# Fitting a minibinder to an ANTAR domain-containing protein

The starting design is an 88-residue helical minibinder that lies against helices of its target, an ANTAR domain-containing protein from Allorhizobium.

Target sequence, possibly a single domain: MSGDNPLEHWALARAHTIMLHEGMNLMNAAQWLDKKQMVRSSQQLRDAIRQSLLEAVTLETNRSISKQASDQT

Starting design: DLEELEKLADEAVDFLFEKIDEVIEEAEEEEEDEEELEEELIRRAARAAPEVERELVERFPQFSRSLLIRITRAVFNLPVQVYIIRKR

The two are predicted to dock like this:
Amino acid sequence: MSGDNPLEHWALARAHTIMLHEGMNLMNAAQWLDKKQMVRSSQQLRDAIRQSLLEAVTLETNRSISKQASDQT
Amino acid sequence: DLEELEKLADEAVDFLFEKIDEVIEEAEEEEEDEEELEEELIRRAARAAPEVERELVERFPQFSRSLLIRITRAVFNLPVQVYIIRKR
């Protein structure tokens, strides 16, 4: 796979983590017919996704800054 | 311009979950039998996911393409499990 794109690897790992935690919580709430927990878990899943999108932008920006600084030796 | 990125992130999340809700609603309109509903959700989610991936990437170029694709794929694997349990 592409070893030159660490953001792609991070994205795969991040999506997996979200599903293991927030996704699993939502599925557990649904399995137990817990409507209050389903609402809470659904919001937590949406929040996790939103935060991950913003984190990826920050990571890409920091990587660009580091590369640019390295080029100005 | 953090406020703009936060607004766009909210829009991307809303778009993703709106598309999932559409898949669930369409499957519910077609099938009332639990076993047939499960199969219909699986088919519809698989059909919809690539298009939603493409639309998210096209509409939200501000965000990681890889993350948009991976998140969409992961979320579209949830509707079958969640919907079946809710129906019971």

The binder's first helix meets the target around Ile49, with binder Asp10 and Asp14 forming salt bridges to target Arg50 and Arg46. A binder loop covers target Leu53 and Val57, and the third helix follows a largely nonpolar track past target Ala15, Met19 and Met27.

All structures and effects on binding here are computed, not measured, and reflect how a structure-predicting model judges the interface. Each step makes substitutions in the current lead, the best binder so far.

## Along the helices and the loop

Problem: Binder Ala9 touches target Leu54, and binder Ala74 touches target Met19. What does p.Ala9Ser + p.Ala74Val do?

Solution: The prediction hardly moves, so the starting design stays. Ser9 adds target Arg50 and Val74 adds target Ala15, suggesting room for slightly larger side chains.

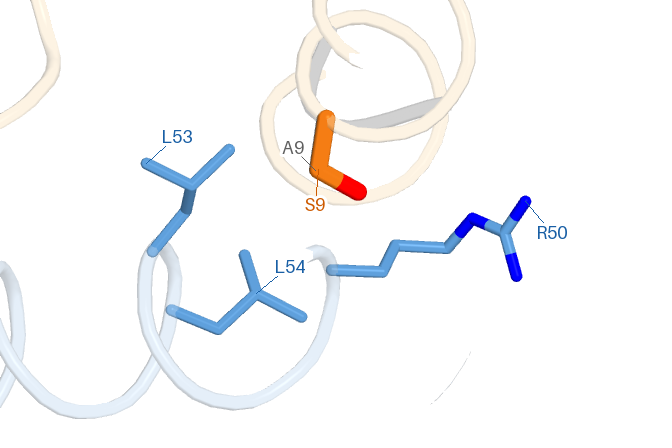
The site of p.Ala9Ser, with the old side chain gray, the new one orange and target Arg50, Leu53 and Leu54 blue. Only one of the repeated predictions is pictured each time, with dashes for its possible hydrogen bonds; the text follows the consensus of the predictions, so the two can differ.

Problem: Binder Gln62, in the loop, grazes target Val57, while binder Pro79, in the third helix, has no stable partner. How does p.Gln62Glu + p.Pro79Met fare?

Solution: It comes out ahead in the prediction and becomes the current lead. Glu62 stays peripheral, Met79 reaches target Leu26, and binder Val82 gains target Met27. Proline cannot donate a backbone hydrogen bond, so replacing it may steady the helix, though neither substitution is tested alone.

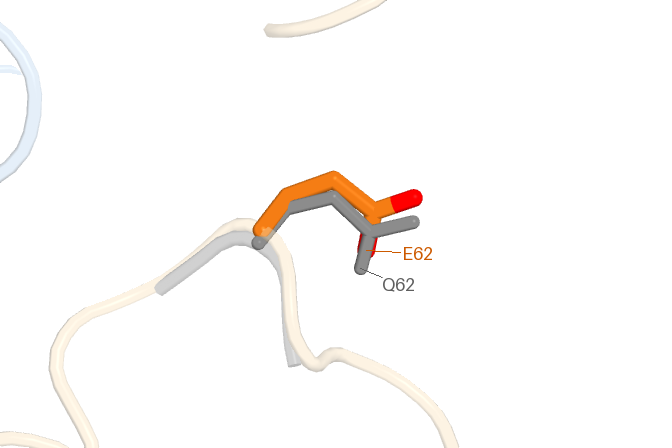
The site of p.Gln62Glu, with no target residue near enough to draw.

Problem: Binder Phe63 covers target Leu53 and Val57, and binder Met79 meets target Leu26. Does the more polar p.Phe63Tyr + p.Met79Gln make a difference?

Solution: It ranks about level and is not kept. Tyr63 holds the same partners, while Gln79 only skims target Leu26 and Leu45, so methionine's packing may be dispensable.

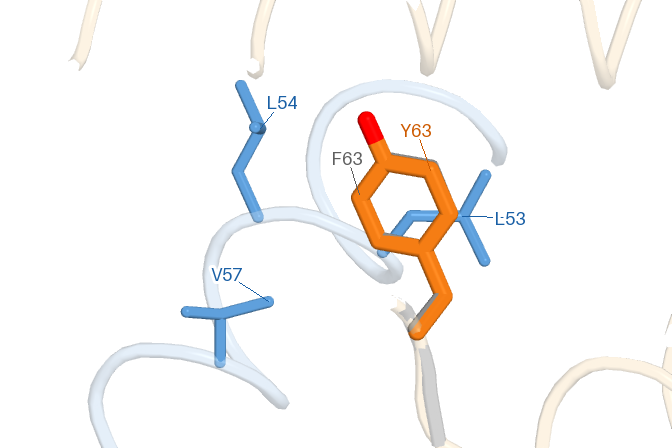
Binder p.Phe63Tyr beside target Leu53, Leu54 and Val57.

Problem: Binder Ser64 brushes target Ala56, and binder Met79 rests on target Leu26. What follows from p.Ser64Trp + p.Met79Phe?

Solution: The calculation disfavors the pair, and it is dropped. Trp64 reaches target Leu7 and Glu8, and Phe79 meets target Leu26 and Leu45. These added contacts do not explain the loss, though the rings may be awkward to accommodate.

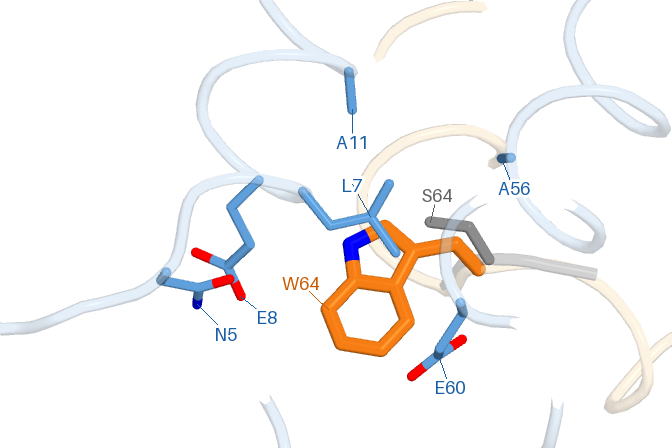
Binder p.Ser64Trp amid target residues including Leu7, Glu8 and Ala56.

Problem: Binder Leu68 touches target Leu53, and binder Ile85 lies against target Met27, Ala30 and Gln31. Where does p.Leu68Tyr + p.Ile85Gln rank?

Solution: Alongside the current lead, which stays. Both new side chains retain those partners, suggesting that these sites accept some polarity.

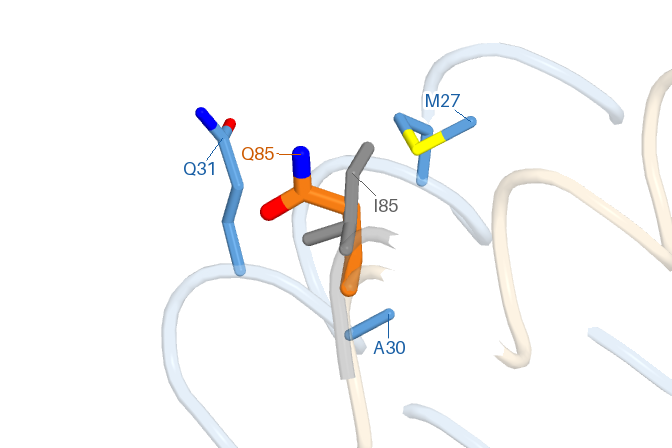
Binder p.Ile85Gln against target Met27, Ala30 and Gln31.

Problem: Binder Phe63 sits on target Leu53 and Val57, and binder Gln81 on target Met27. What happens with p.Phe63Leu + p.Gln81Tyr?

Solution: Predicted binding is much the same, and neither is adopted. Leu63 makes only glancing contact, and Tyr81 keeps target Met27. A new hydrogen bond from binder Ser64 to target Glu60 may help offset the looser packing.

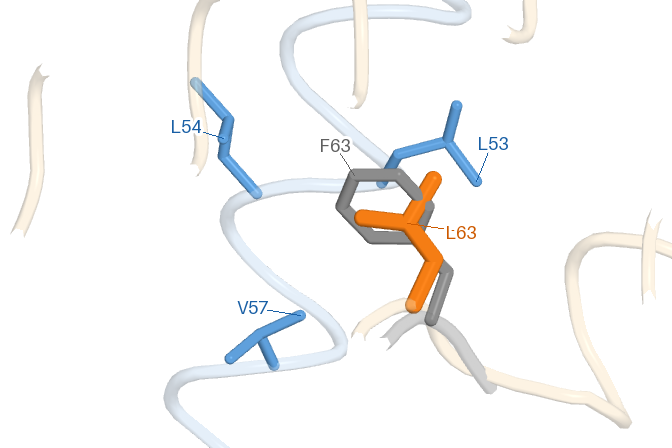
Binder p.Phe63Leu near target Leu53, Leu54 and Val57.

## The nonpolar track and its borders

Problem: Binder Leu67 nestles among target Trp10, Ala11, Ser52 and Leu53, and binder Leu78 among target Met19, Gly23 and Met27. How is p.Leu67Phe + p.Leu78Phe judged?

Solution: It is predicted to bind more weakly and is set aside. Phe67 adds target Arg14 and Ile18, and Phe78 adds target Leu26, but binder Gln81 and Arg86 lose target Met27 and Ala30, respectively. The rings may displace the end of the helix.

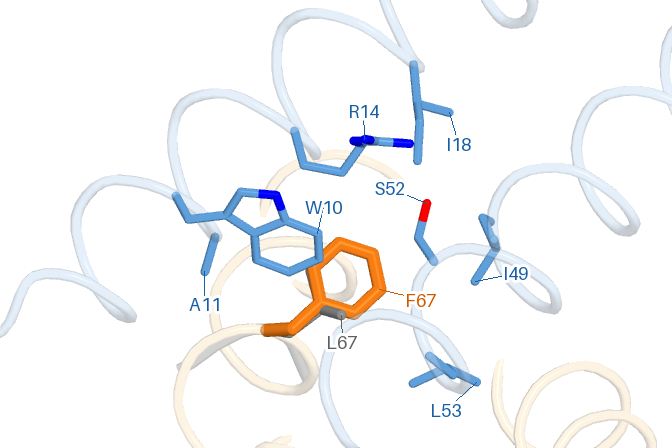
Binder p.Leu67Phe among target Trp10, Ala11, Arg14, Ile18, Ile49, Ser52 and Leu53.

Problem: Binder Val13 contacts target Arg46, Ile49 and Arg50, and binder Ile71 contacts target Ala15 and Ile49. What would you expect of p.Val13Glu + p.Ile71Trp?

Solution: It ranks worse and is discarded. Glu13 forms a salt bridge with target Arg46 but leaves Ile49 and Arg50. Trp71 adds target Ile18 and Met19 and hydrogen-bonds to target Ser52. Charge or bulk in this nonpolar patch may cost more than the new bonds return.

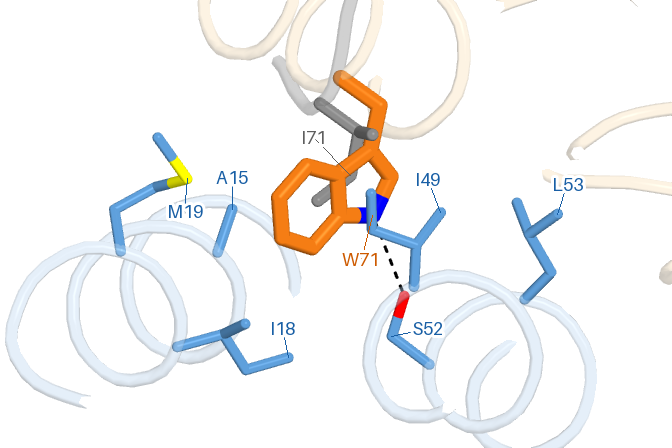
Binder p.Ile71Trp facing target Ala15, Ile18, Met19, Ile49, Ser52 and Leu53.

Problem: Binder Ala74 meets target Met19, and binder Val82 meets target Leu26 and Met27. Does p.Ala74Tyr + p.Val82Thr shift the prediction?

Solution: Not appreciably, so the current lead stands. Tyr74 gains target Ala15, while Thr82 loses target Met27. Both effects may be small, or they may cancel.

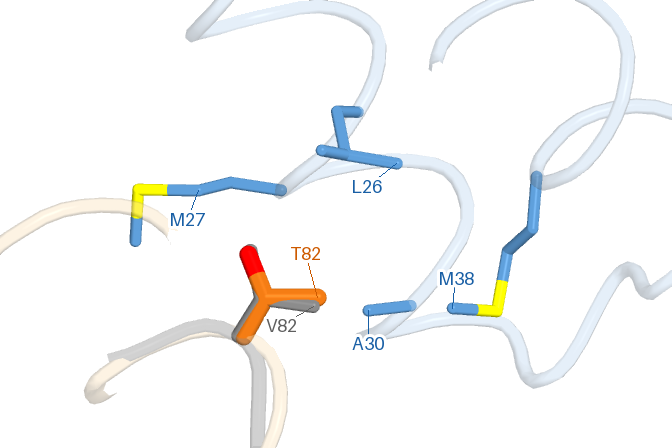
Binder p.Val82Thr beside target Leu26, Met27, Ala30 and Met38.

Problem: Binder Arg70 leans on target Leu12, and binder Ile71 on target Ala15 and Ile49. What comes of shortening both with p.Arg70Ser + p.Ile71Val?

Solution: The calculation has no clear preference, and nothing carries forward. Ser70 still reaches target Leu12, and Val71 keeps target Ile49 without Ala15. A slightly smaller branched side chain apparently suffices at 71.

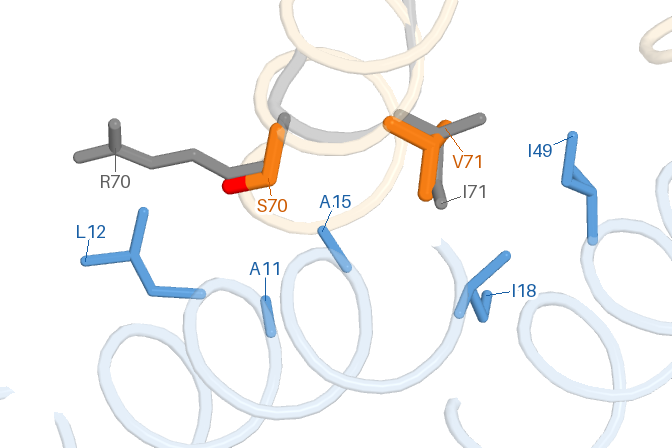
Binder p.Arg70Ser + p.Ile71Val with target Ala11, Leu12, Ala15, Ile18 and Ile49.

Problem: Binder Leu5 skims target Leu54 and Val57, and binder Arg70 touches target Leu12. What does p.Leu5Asn + p.Arg70Tyr bring?

Solution: The pair is predicted to boost binding and joins the current lead. Asn5 remains marginal, while Tyr70 lies across target Glu8, Ala11 and Leu12 and hydrogen-bonds to Glu8. A ring tipped with a hydroxyl plausibly suits this mixed surface, although Asn5 may also contribute.

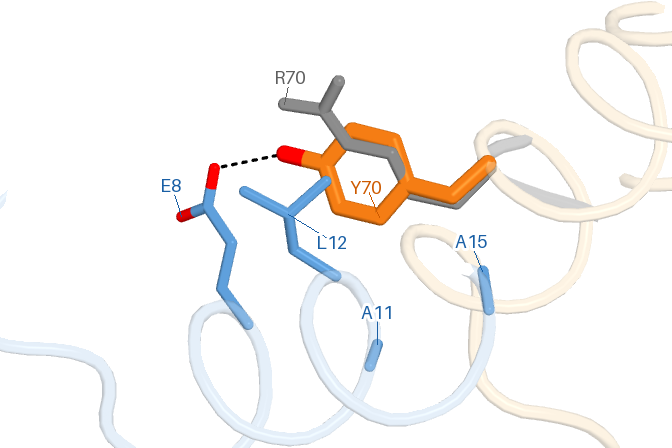
Binder p.Arg70Tyr beside target Glu8, Ala11, Leu12 and Ala15.

Problem: Binder Leu68 rests on target Leu53, and binder Ile71 spans target Ala15 and Ile49. How does p.Leu68Thr + p.Ile71Ala compare?

Solution: It falls far behind in the prediction and is rejected. Thr68 scarcely reaches target Leu53, and Ala71 only grazes target Ala15, losing Ile49. Trimming both probably leaves a hollow in the nonpolar interface.

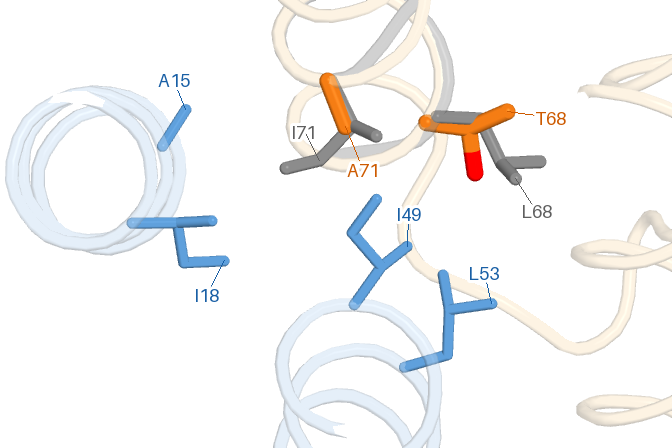
Binder p.Leu68Thr + p.Ile71Ala opposite target Ala15, Ile18, Ile49 and Leu53.

Problem: Binder Ser66 touches target Glu8, and binder Ala74 touches target Met19. What if a hydroxyl changes places, through p.Ser66Ala + p.Ala74Ser?

Solution: The ranking holds steady, as does the current lead. Each residue keeps its partner, so a hydroxyl seems to matter little at either site.

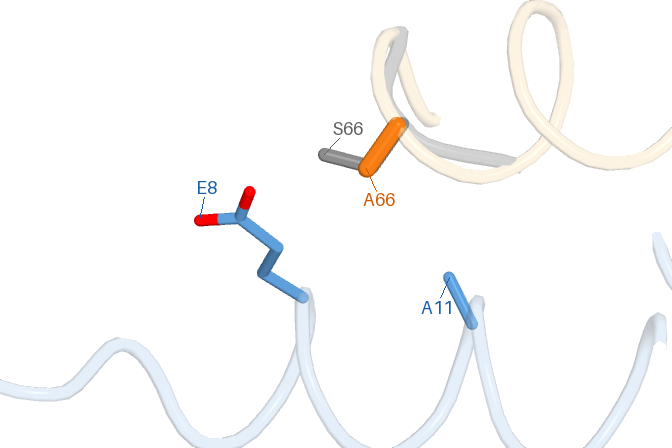
Binder p.Ser66Ala near target Glu8 and Ala11.

## The arginine patch and the third helix

Problem: Binder Phe17 covers target Leu45, Arg46 and Ile49, and binder Glu62 brushes target Val57. What is the effect of p.Phe17Met + p.Glu62Arg?

Solution: Computed binding stays similar, and the pair is passed over. Met17 retains only target Arg46, while Arg62 settles against target Val57. Neither the ring at 17 nor the negative charge at 62 appears essential.

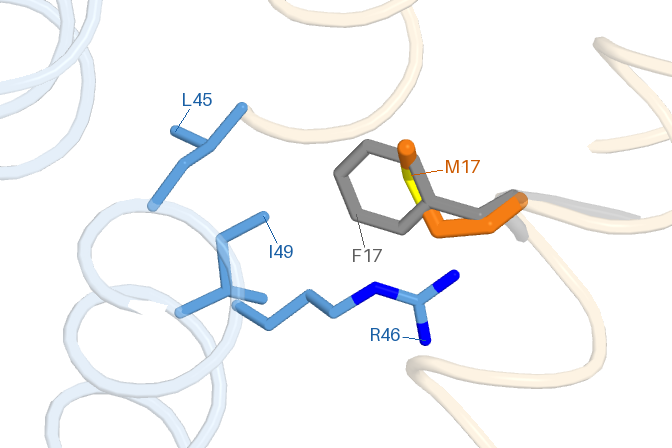
Binder p.Phe17Met beside target Leu45, Arg46 and Ile49.

Problem: Binder Val13 sits among target Arg46, Ile49 and Arg50, and binder Met79 meets target Leu26. Where does p.Val13Asp + p.Met79Leu land?

Solution: It is predicted to bind far more weakly and is dropped. Asp13 forms salt bridges with both arginines but loses target Ile49, and Leu79 hardly reaches target Leu26. As with glutamate, stripping water from a carboxylate here may cost more than charge pairing repays.

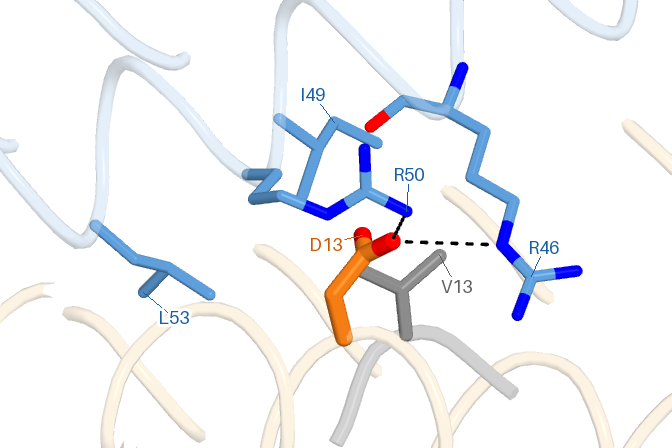
Binder p.Val13Asp among target Arg46, Ile49, Arg50 and Leu53.

Problem: Binder Ala9 now touches target Arg50 and Leu54, and binder Val82 touches target Leu26 and Met27. Does p.Ala9Lys + p.Val82Ile change anything?

Solution: It roughly ties in the calculation and is not retained. Lys9 keeps the same partners, and Ile82 adds target Ala30. Binder Met79 loses target Leu26, so packing may simply be redistributed.

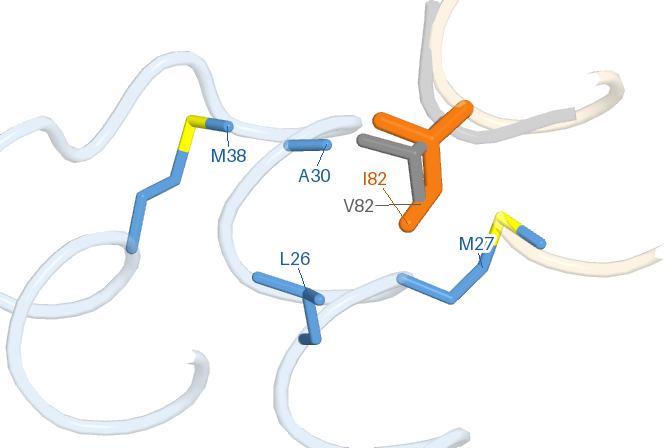
Binder p.Val82Ile with target Leu26, Met27, Ala30 and Met38.

Problem: Binder Val13 and Phe17 share target Arg46 and Ile49, and also touch target Arg50 and Leu45, respectively. How does p.Val13Ile + p.Phe17Met do?

Solution: It ranks about the same, leaving the current lead in place. Ile13 preserves valine's contacts, while Met17 has no lasting partner. Nonpolar packing seems to matter more at 13 than at 17.

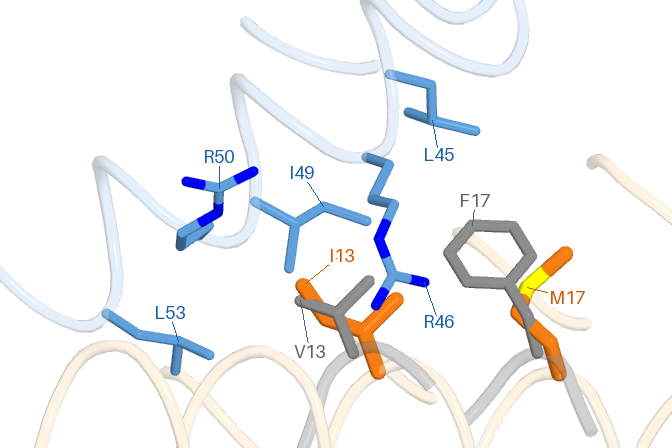
Binder p.Val13Ile + p.Phe17Met facing target Leu45, Arg46, Ile49, Arg50 and Leu53.

Problem: Binder Ile71 meets target Ala15 and Ile49, and binder Leu78 meets target Met19, Gly23 and Met27. What results from p.Ile71Phe + p.Leu78Phe?

Solution: This step is strongly disfavored by the calculation and is discarded. Phe71 adds target Met19, Ser52 and Leu53, and Phe78 adds target Leu20. However, binder Tyr70 loses its hydrogen bond to target Glu8, and binder Leu67 loses target Trp10 and Ser52. The extra bulk probably alters how the helix sits.

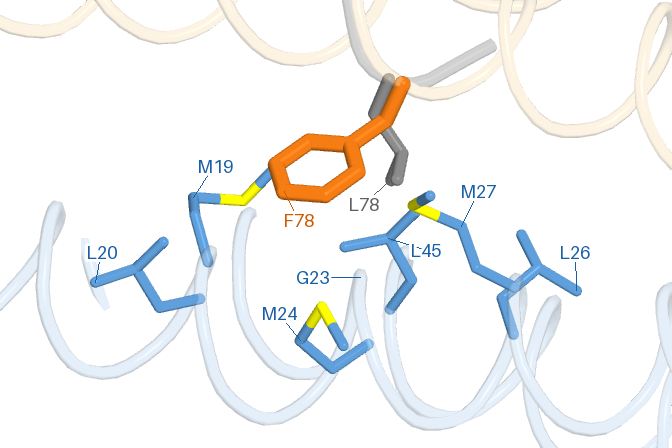
Binder p.Leu78Phe amid target residues including Met19, Leu20, Gly23 and Met27.

Problem: Binder Phe17 lies on target Leu45, Arg46 and Ile49, and binder Arg86 on target Ala30 and Met38. What about p.Phe17Tyr + p.Arg86Lys?

Solution: The prediction is essentially unchanged, and neither is kept. Tyr17 holds only target Arg46 and Lys86 only target Met38, suggesting that the lost contacts contribute little.

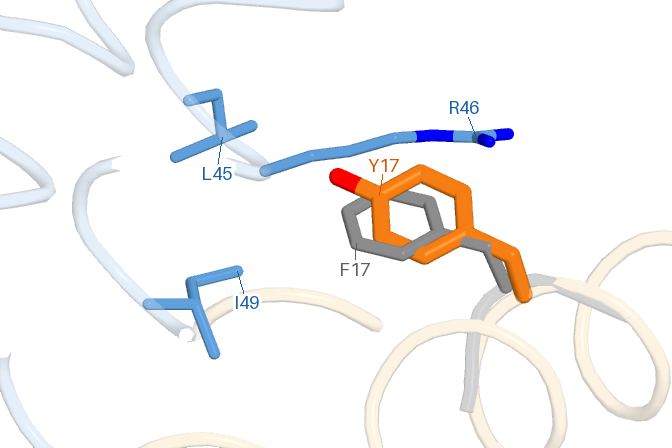
Binder p.Phe17Tyr beside target Leu45, Arg46 and Ile49.

## The interface as a whole

The best design carries p.Leu5Asn + p.Gln62Glu + p.Arg70Tyr + p.Pro79Met. It ranks far better than the start, and its interface is predicted with confidence.

Final design: DLEENEKLADEAVDFLFEKIDEVIEEAEEEEEDEEELEEELIRRAARAAPEVERELVERFPEFSRSLLIYITRAVFNLMVQVYIIRKR

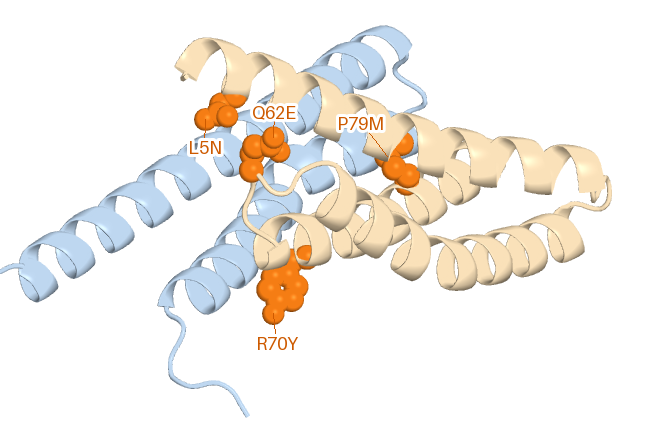
The final complex, with the target pale blue, the binder pale orange and side chains that differ from the start as orange spheres.

What does this target want from a binder? Because substitutions come in pairs, lessons about single positions are inferences. The predictions favor medium-sized aliphatic side chains at the center: valine or isoleucine at binder 13 and 71, against target Ile49, and leucine at binder 67 and 78. Around these, they favor a design with tyrosine at 70, beside target Glu8, and a helix-compatible residue such as methionine in place of proline at 79. Binder Asp10 and Asp14 pair with the target's arginines, though no step tests them. Binder positions 9, 17, 63, 74, 82 and 85 tolerate some variety.

The predictions disfavor designs with an acid at binder 13, a cavity at 68 and 71, or aromatic rings at 67, 71 or 78, as well as the pair of rings at 64 and 79. On this surface, they appear to favor a close nonpolar fit over extra contacts or salt bridges gained at its expense.